Mutating a nanobody against a DUF3471 domain-containing protein

The target was a DUF3471 domain-containing protein from Spirosomataceae: MKALFLSALLMYTSAAVSPVSAHNTPNQASAFITADDKELQQYAGTYTFTENGTFQKLTITVEKGELYGQVDSNESYKLVKQSEPDSYKSTSTYGSVYTFTRDPNTKAVTGFRMKIMDYNLEGKKDKQ

The starting nanobody, numbered sequentially rather than by an antibody scheme, was: EVQLVESGGGLVQAGGSLRLSCVASGITKPNIKMAWYRQPPGNERDWVATIVLDEKSYADSVKGRFTVSRDNAKNTLYLQMNSLEPEDTATYYCWDFMRNIWGQGTLVTVSS

Modelled complex:
């Protein structure tokens, strides 16, 4: 993890370039954010909980290389990658842990499981 | 064993205020989705308010007068009831959606 962060700094090869007088430095922040956003975009979208009555919708967004989760109309919280594959922990007071699920053939993200307190909930990714 | 115990009910004159408490015992983590319901004498149980994480919602009949809140450190759900009217007379129950358990209720009587 720490090494990954350091190698991201190497990606600022913005190539302080070119004397053709335009102070055109490649936007390293945008490029860096775009690259991280692309990998995280696979999780983004809306999901519907399969259980009735507790929660209805999970919204996953990507902002500046970070994943965010919003349950129903509650506040959106940053999701922090866990050691297990496809697993993220919310920074909310409740500390819910999401494990995204995939189609075994296409590998596309199709749903999620959520552990919150002693409960296990799940849902499916909405189409579109 | 998880139990919900309501308190704070009583007799109050119209226009008055009460604060109800619902204490959850036997848990070590905050409840996620909690609600208040009330059962007027001789009637069915009606929804009053819900709190899900930080999101609050209210029945139209109490909106602006009642406020649901909670203290996660004390595992306590509150209902602040202001500008009480005789039609608010009911037994008030808290409900834990995640565990599907109800409290035993606390009676609120609002006199004219």
């Amino acid at each position: 993890m720490k090494a990954l962060f350091l190698s991201a700094l190497l990606m600022y090869t913005s190539a302080a370039v070119s004397p053709v007088s335009a102070h055109n430095t490649p936007n390293q922040a945008s490029a860096f954010i775009t690259a991280d956003d692309k990998e995280l975009q696979q999780y983004a979208g809306t999901y519907t909980f399969t259980e009735n009555g507790t929660f209805q919708k999970l919204t996953i967004t990507v902002e500046k290389g970070e994943l965010y989760g919003q349950v129903d109309s509650n506040e959106s919280y940053k999701l922090v990658k866990q050691s297990e594959p496809d697993s993220y922990k919310s920074t909310s007071t409740y500390g819910s842990v999401y494990t995204f699920t995939r189609d075994p053939n296409t590998k596309a993200v199709t749903g999620f499981r959520m552990k919150i307190m002693d409960y296990n909930l799940e849902g499916k990714k909405d189409k579109q | 064993e998880v139990q919900l115990v309501e308190s704070g009910g009583g007799l109050v004159q119209a226009g008055g205020s009460l604060r109800l408490s619902c204490v959850a015992s036997g848990i070590t983590k905050p409840n996620i989705k909690m609600a208040w319901y009330r059962q007027p004498p001789g009637n069915e149980r009606d929804w009053v308010a819900t709190i899900v994480l930080d999101e609050k919602s209210y029945a139209d009949s109490v909106k602006g007068r009642f406020t649901v809140s909670r203290d996660n450190a004390k595992n306590t759900l509150y209902l602040q009831m202001n500008s009480l009217e005789p039609e608010d007379t009911a037994t008030y129950y808290c409900w834990d959606f995640m565990r599907n358990i109800w409290g035993q209720g606390t009676l609120v009587t609002v006199s004219s």

All structures and binding effects described here were computed, and none were measured.

The first candidate changed L to F at position 53, in the binder's CDR2. The starting design, which served as the baseline, had no reliable pose, so the contacts of L53 were unknown. Predicted recognition of the target was poorer than in the baseline. The variant could not be placed reliably either, leaving no structural explanation.

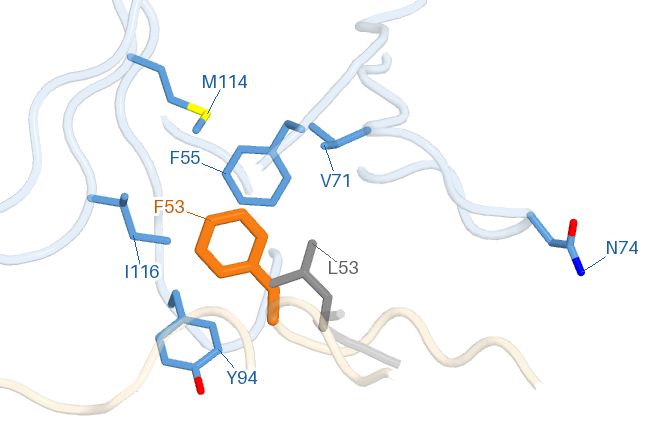
L to F at position 53 near target F55, V71 and Y94, with the old side chain gray, the new one orange and target residues blue. Each close-up shows one of several predicted models, with close polar atoms joined by dashes; a bond that most other predictions lack is treated as absent in the text.

Next came F to Y at position 97, a CDR3 residue with no known contacts. The mutation was expected to leave binding as it was. Adding a hydroxyl to the ring did not settle the pose, and F97 stayed.

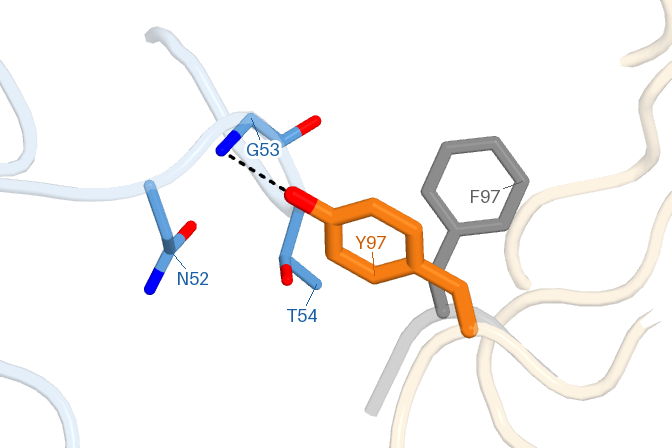
F to Y at position 97, with target N52, G53 and T54.

Another candidate paired I to V at position 32 in CDR1 with D to Y at position 54 in CDR2, both without established partners. The prediction classed it as affinity-reducing. Its pose remained uncertain, and the two effects could not be separated.

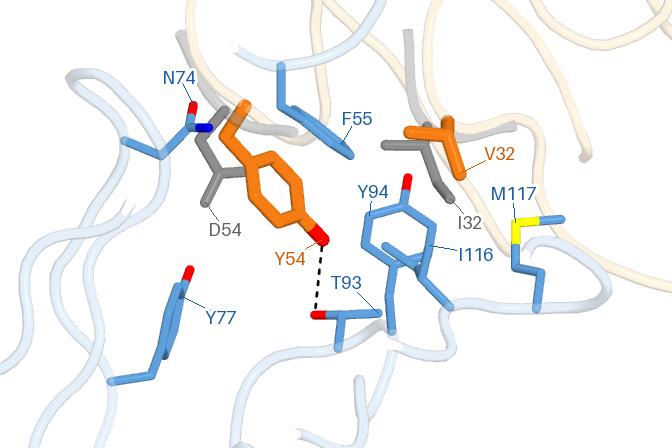
I to V at position 32 and D to Y at position 54, with target F55, N74, Y77 and Y94.

K to Y at position 33 in CDR1 came with M to V at position 98 in CDR3, again with no contacts to go on. Here's what the pair did: it lowered predicted affinity. No trustworthy pose emerged to show why.

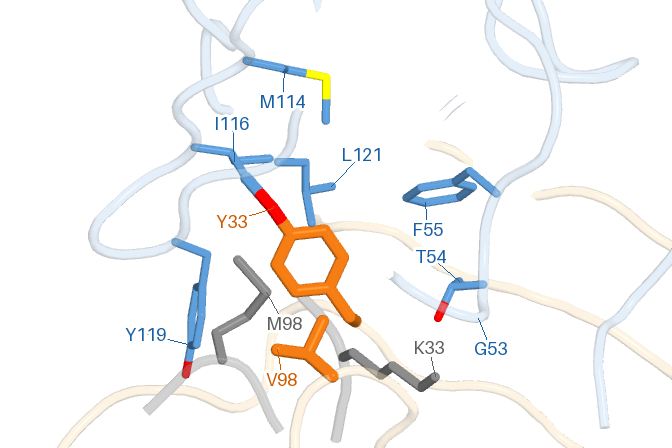
K to Y at position 33 and M to V at position 98, with target T54, F55 and Y119.

K to Y at position 33 was then tried alone. Placed in the baseline, it shifted modelled binding unfavorably. The interface was still unresolved, but trading this flexible, charged side chain for a ring was enough to do harm.

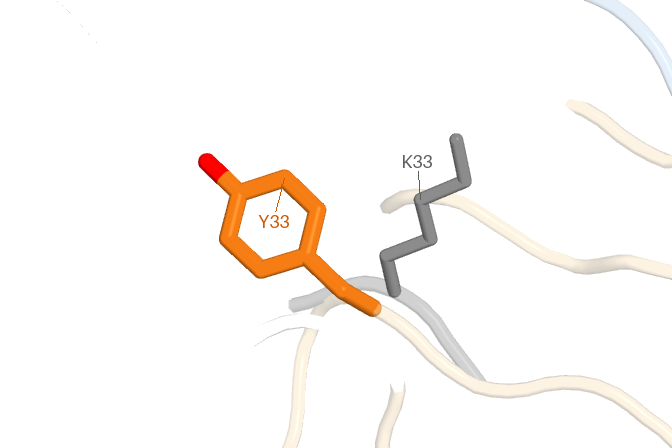
K to Y at position 33, with the old binder laid onto the new pose and no target residue close enough to draw.

D to Y at position 54 was also tried alone. The computed verdict was reduced binding. With the pose still in doubt, lost charge and added bulk were both possible causes. The starting design remained the baseline.

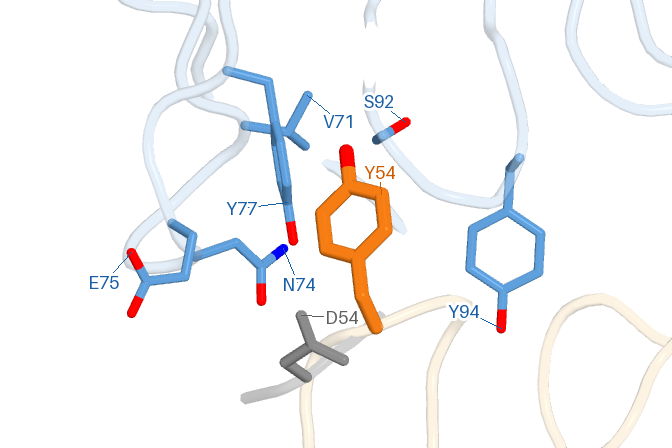
D to Y at position 54, with target N74, Y77 and Y94.

The next candidate combined D to Y at position 54 with E to Q at position 55, removing two adjacent CDR2 acids whose partners were unknown. Predicted recognition was poorer than in the baseline. Neutralizing position 55 did not rescue the tyrosine, and there was no dependable pose to interpret.

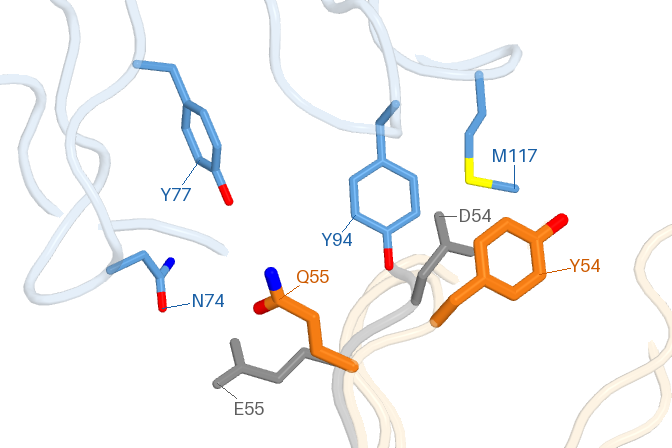
D to Y at position 54 and E to Q at position 55 near target N74, Y77 and Y94, with the old binder laid onto the new pose.

P to G at position 30 in CDR1 was paired with V to S at position 52 in CDR2, neither having assignable contacts. The pair was expected to improve binding, and it became the baseline. A credible pose now appeared, with backbone hydrogen bonds linking binder G30 to target Y119 and binder S52 to target N74. Glycine frees the backbone and supplies the amide hydrogen that proline lacks, while serine is smaller and more polar than valine. Either change could have helped the loops settle against the target.

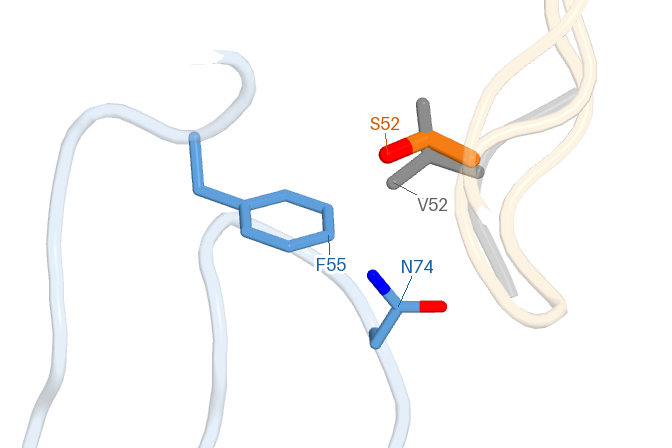
V to S at position 52, with target F55 and N74.

Then came L to M at position 53 with M to L at position 98. Binder L53 had rested against target F55, V71, N74 and Y94, with a backbone hydrogen bond to Y94, while binder M98 lay against target T54 and Y119. The candidate was classed as affinity-reducing in the prediction. Both new residues kept those contacts, but binder K29 lost its packing with target D118 and Y119, and binder G30 lost its bond to Y119. The altered shapes may have nudged CDR1 out of position.

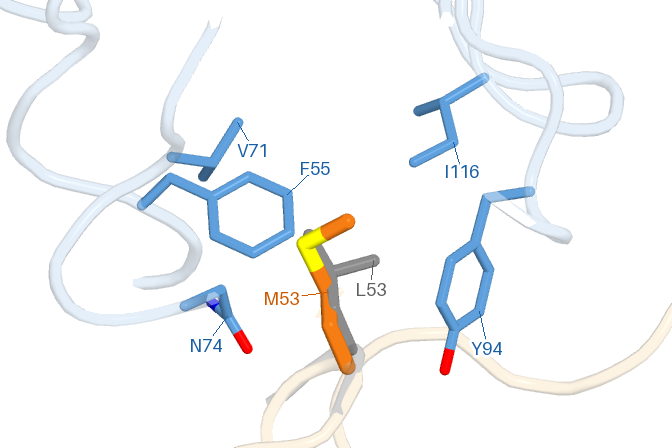
L to M at position 53, with target F55, V71, N74 and Y94.

E to L at position 55 was combined with R to F at position 99 in CDR3. Binder E55 had touched target S73 and N74, with a backbone bond to N74, and sat near the like charge of target D72. Binder R99 had hydrogen-bonded to target Y119. Here's what the mutations did: they kept predicted affinity about the same, and neither was retained. L55 preserved the packing and backbone bond, but F99 only grazed Y119, and binder S52 and D54 lost their backbone bonds to N74. Relief of charge repulsion may have offset those losses.

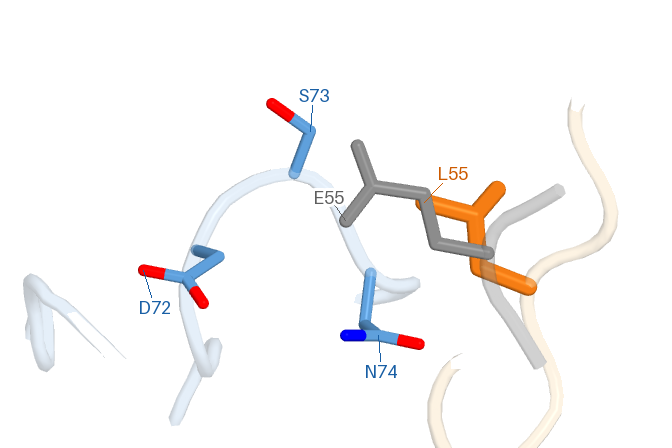
E to L at position 55, with target D72, S73 and N74.

M to F at position 98 replaced the methionine lying against target T54 and Y119. In this baseline, it shifted computed binding unfavorably. The binder could no longer be placed with confidence, so a poor fit for the rigid ring was only a guess.

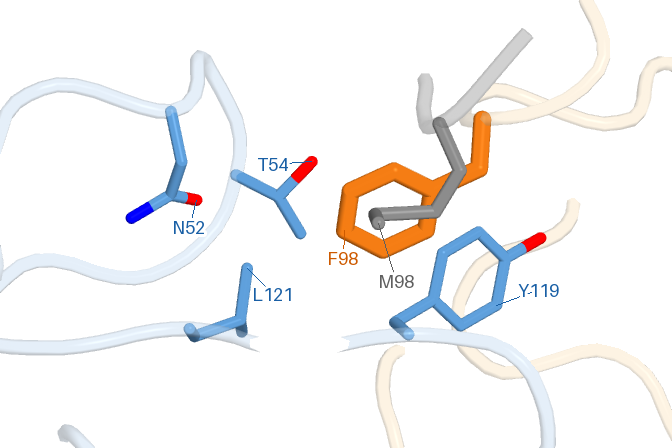
M to F at position 98, with target T54, Y119 and L121.

In CDR1, N to E at position 31 accompanied I to F at position 32. Binder N31 had only brushed target Y94 and M117, whereas binder I32 nestled among target F55, Y94, I116 and M117. The predicted verdict was reduced binding. The pose became uncertain. Phenylalanine may have been too bulky for that hydrophobic patch, though the new charge could also have been responsible.

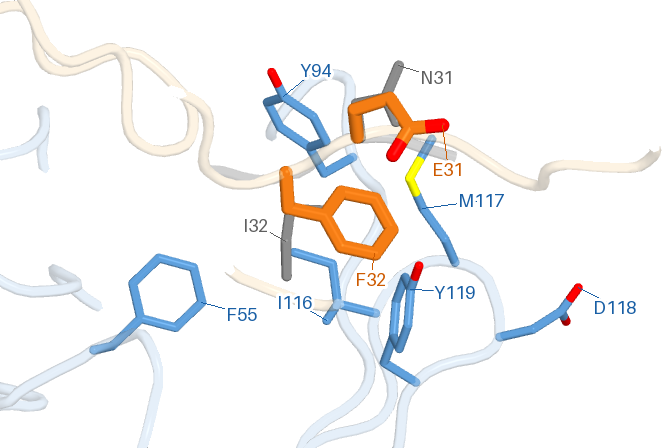
N to E at position 31 and I to F at position 32, laid onto the earlier design's pose near target F55, Y94, I116 and M117.

I to L at position 32 changed only the branching of the side chain in that patch. Modelled recognition improved over the baseline, and the mutation was carried forward. L32 kept the same partners and also reached target Y119. Moving the branch farther from the backbone probably let the same hydrophobic volume fit better.

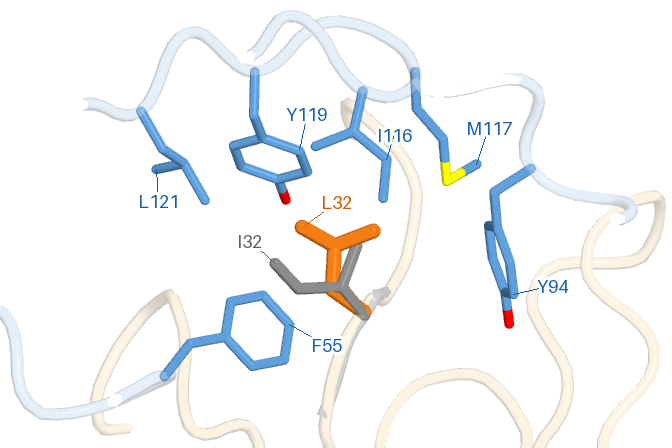
I to L at position 32 near target F55, Y94, I116, M117 and Y119, with the old binder laid onto the new pose.

N to K at position 100 altered a CDR3 residue that had no consistent contact with the target. It was expected to improve binding, and it joined the baseline. K100 made only glancing contact with target G53, too little to explain the gain.

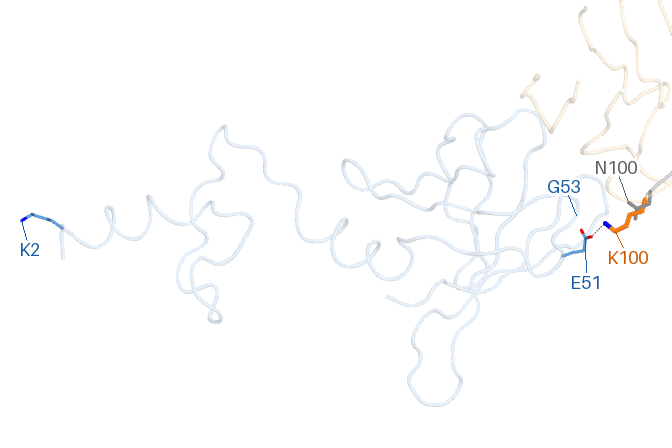
N to K at position 100, with target K2, E51 and G53.

L to K at position 53 was tried with R to I at position 99. Binder L53 had sat against target F55, V71, N74 and Y94, and binder R99 had bonded to target Y119. The predicted classification was strongly affinity-reducing. No reliable pose survived. Burying a charge in a largely hydrophobic site was a plausible cause, although losing the arginine could have contributed.

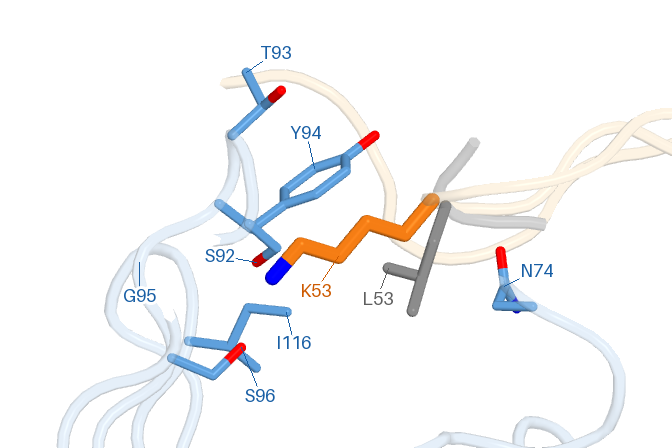
L to K at position 53, laid onto the earlier design's pose near target N74, Y94 and I116.

D to G at position 54 came with K to R at position 100. Binder D54 had made a backbone hydrogen bond to target N74 and a hydrogen bond to target Y77, while binder K100 skimmed target G53. Here's what this did to the binder: it lowered computed affinity. R100 bonded to the backbone of target N52, but G54 kept only a faint contact with N74. Losing the aspartate's bonds probably outweighed the new one.

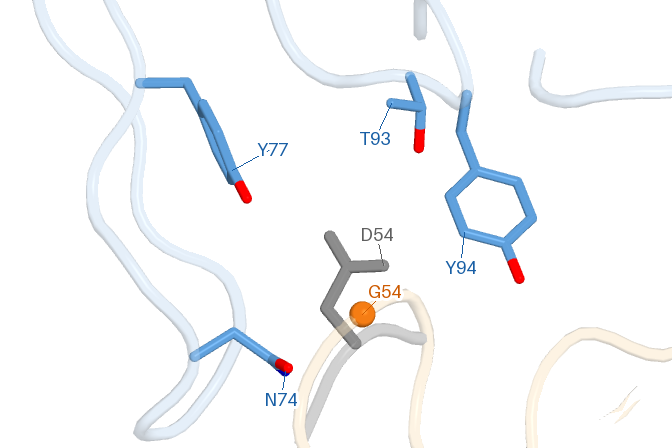
D to G at position 54, with target N74, Y77, T93 and Y94.

R to V at position 99 and K to Y at position 100 replaced the residues that bonded to target Y119 and brushed target G53, respectively. Together they shifted predicted binding unfavorably. Binder Y100 hydrogen-bonded to the backbone of target N52, but V99 found no lasting partner, and binder K29 lost a bond to the backbone of target D118. Valine may have been too short to engage Y119.

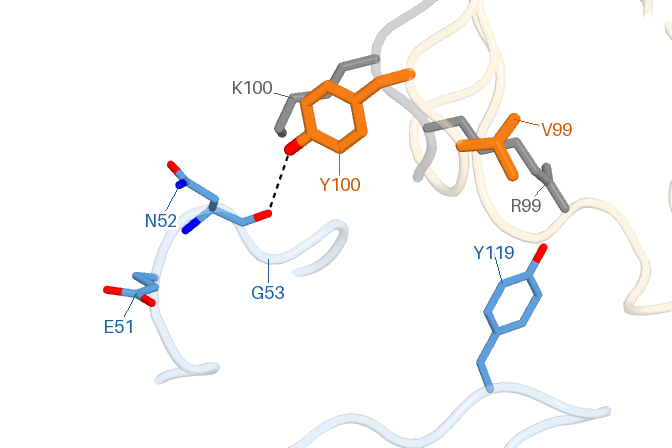
R to V at position 99 and K to Y at position 100, with target N52, G53 and Y119.

E to S at position 55 shortened the residue that touched target S73 and N74 and made a backbone bond to N74. The modelled verdict was essentially unchanged binding, so E55 stayed. S55 kept only the packing against N74, and binder L53 and D54 lost their packing and backbone bond there, respectively. In exchange, binder S52 gained a hydrogen bond to N74, L53 reached target I116, and D54 bonded to the backbone of target T93. The trades apparently balanced.

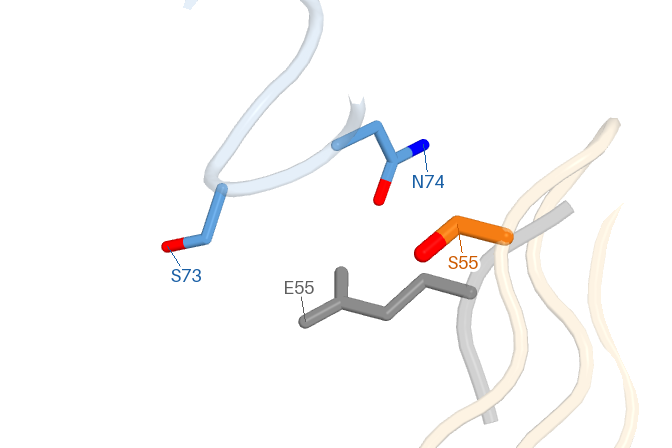
E to S at position 55, with target S73 and N74.

M to F at position 98 was paired with R to H at position 99. Binder M98 had lain against target T54 and Y119, and binder R99 had hydrogen-bonded to Y119. Predicted recognition improved over the baseline, and both mutations were kept. F98 retained the methionine's partners and added target L121, while H99 packed against Y119. Binder L32 gained target T54 and lost target Y94. The two rings may have covered this surface more fully. Since F98 alone had hurt earlier, its effect may have depended on H99, L32 or K100, or the histidine may have supplied the gain.

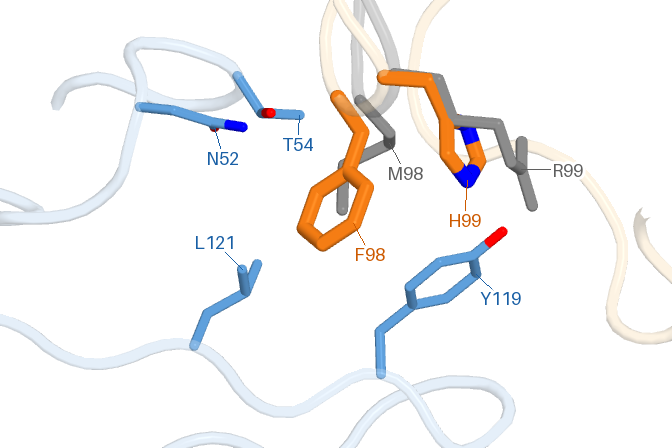
M to F at position 98 and R to H at position 99, with target T54, Y119 and L121.

That candidate was the best overall, with a confidently modelled interface and far better predicted binding than the start: EVQLVESGGGLVQAGGSLRLSCVASGITKGNLKMAWYRQPPGNERDWVATISLDEKSYADSVKGRFTVSRDNAKNTLYLQMNSLEPEDTATYYCWDFFHKIWGQGTLVTVSS

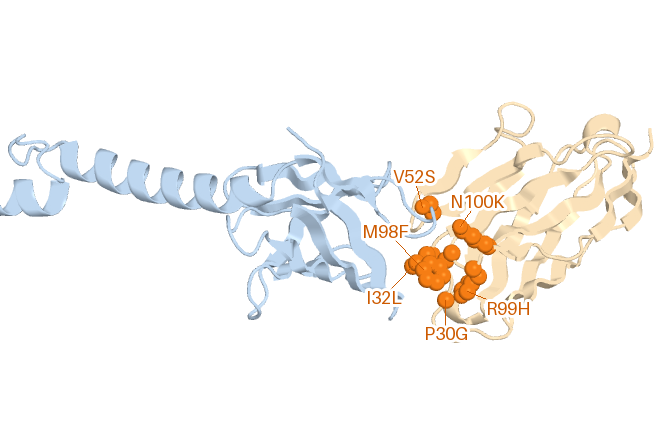
The whole final complex, with the target pale blue, the binder pale orange and side chains that differ from the start as orange spheres.

For this target, the predictions favored medium-sized hydrophobic side chains against the patch around target F55 and I116, with leucine the best tried at both binder positions 32 and 53. Around target Y119, they favored binder F98 and H99 together, alongside packing from K29 and a backbone bond from G30, which arrived with S52. Polar contacts surrounded this core. Binder S52, D54 and E55 made backbone bonds to target N74, and D54 also bonded to target Y77. Binder K33 and K100 bonded to the backbone of target T54 and N52, respectively, and framework R70 bonded to target Y94. Position 55 tolerated quite different side chains.

The predictions disfavored tyrosine at binder positions 33 and 54 and phenylalanine at 53, all tested in the starting design, as well as F98 without the later changes. With less certainty, because these mutations came in pairs, they also argued against valine or phenylalanine at 32, methionine at 53, glycine at 54, branched aliphatic residues at 99 and, above all, lysine in the hydrophobic site at 53.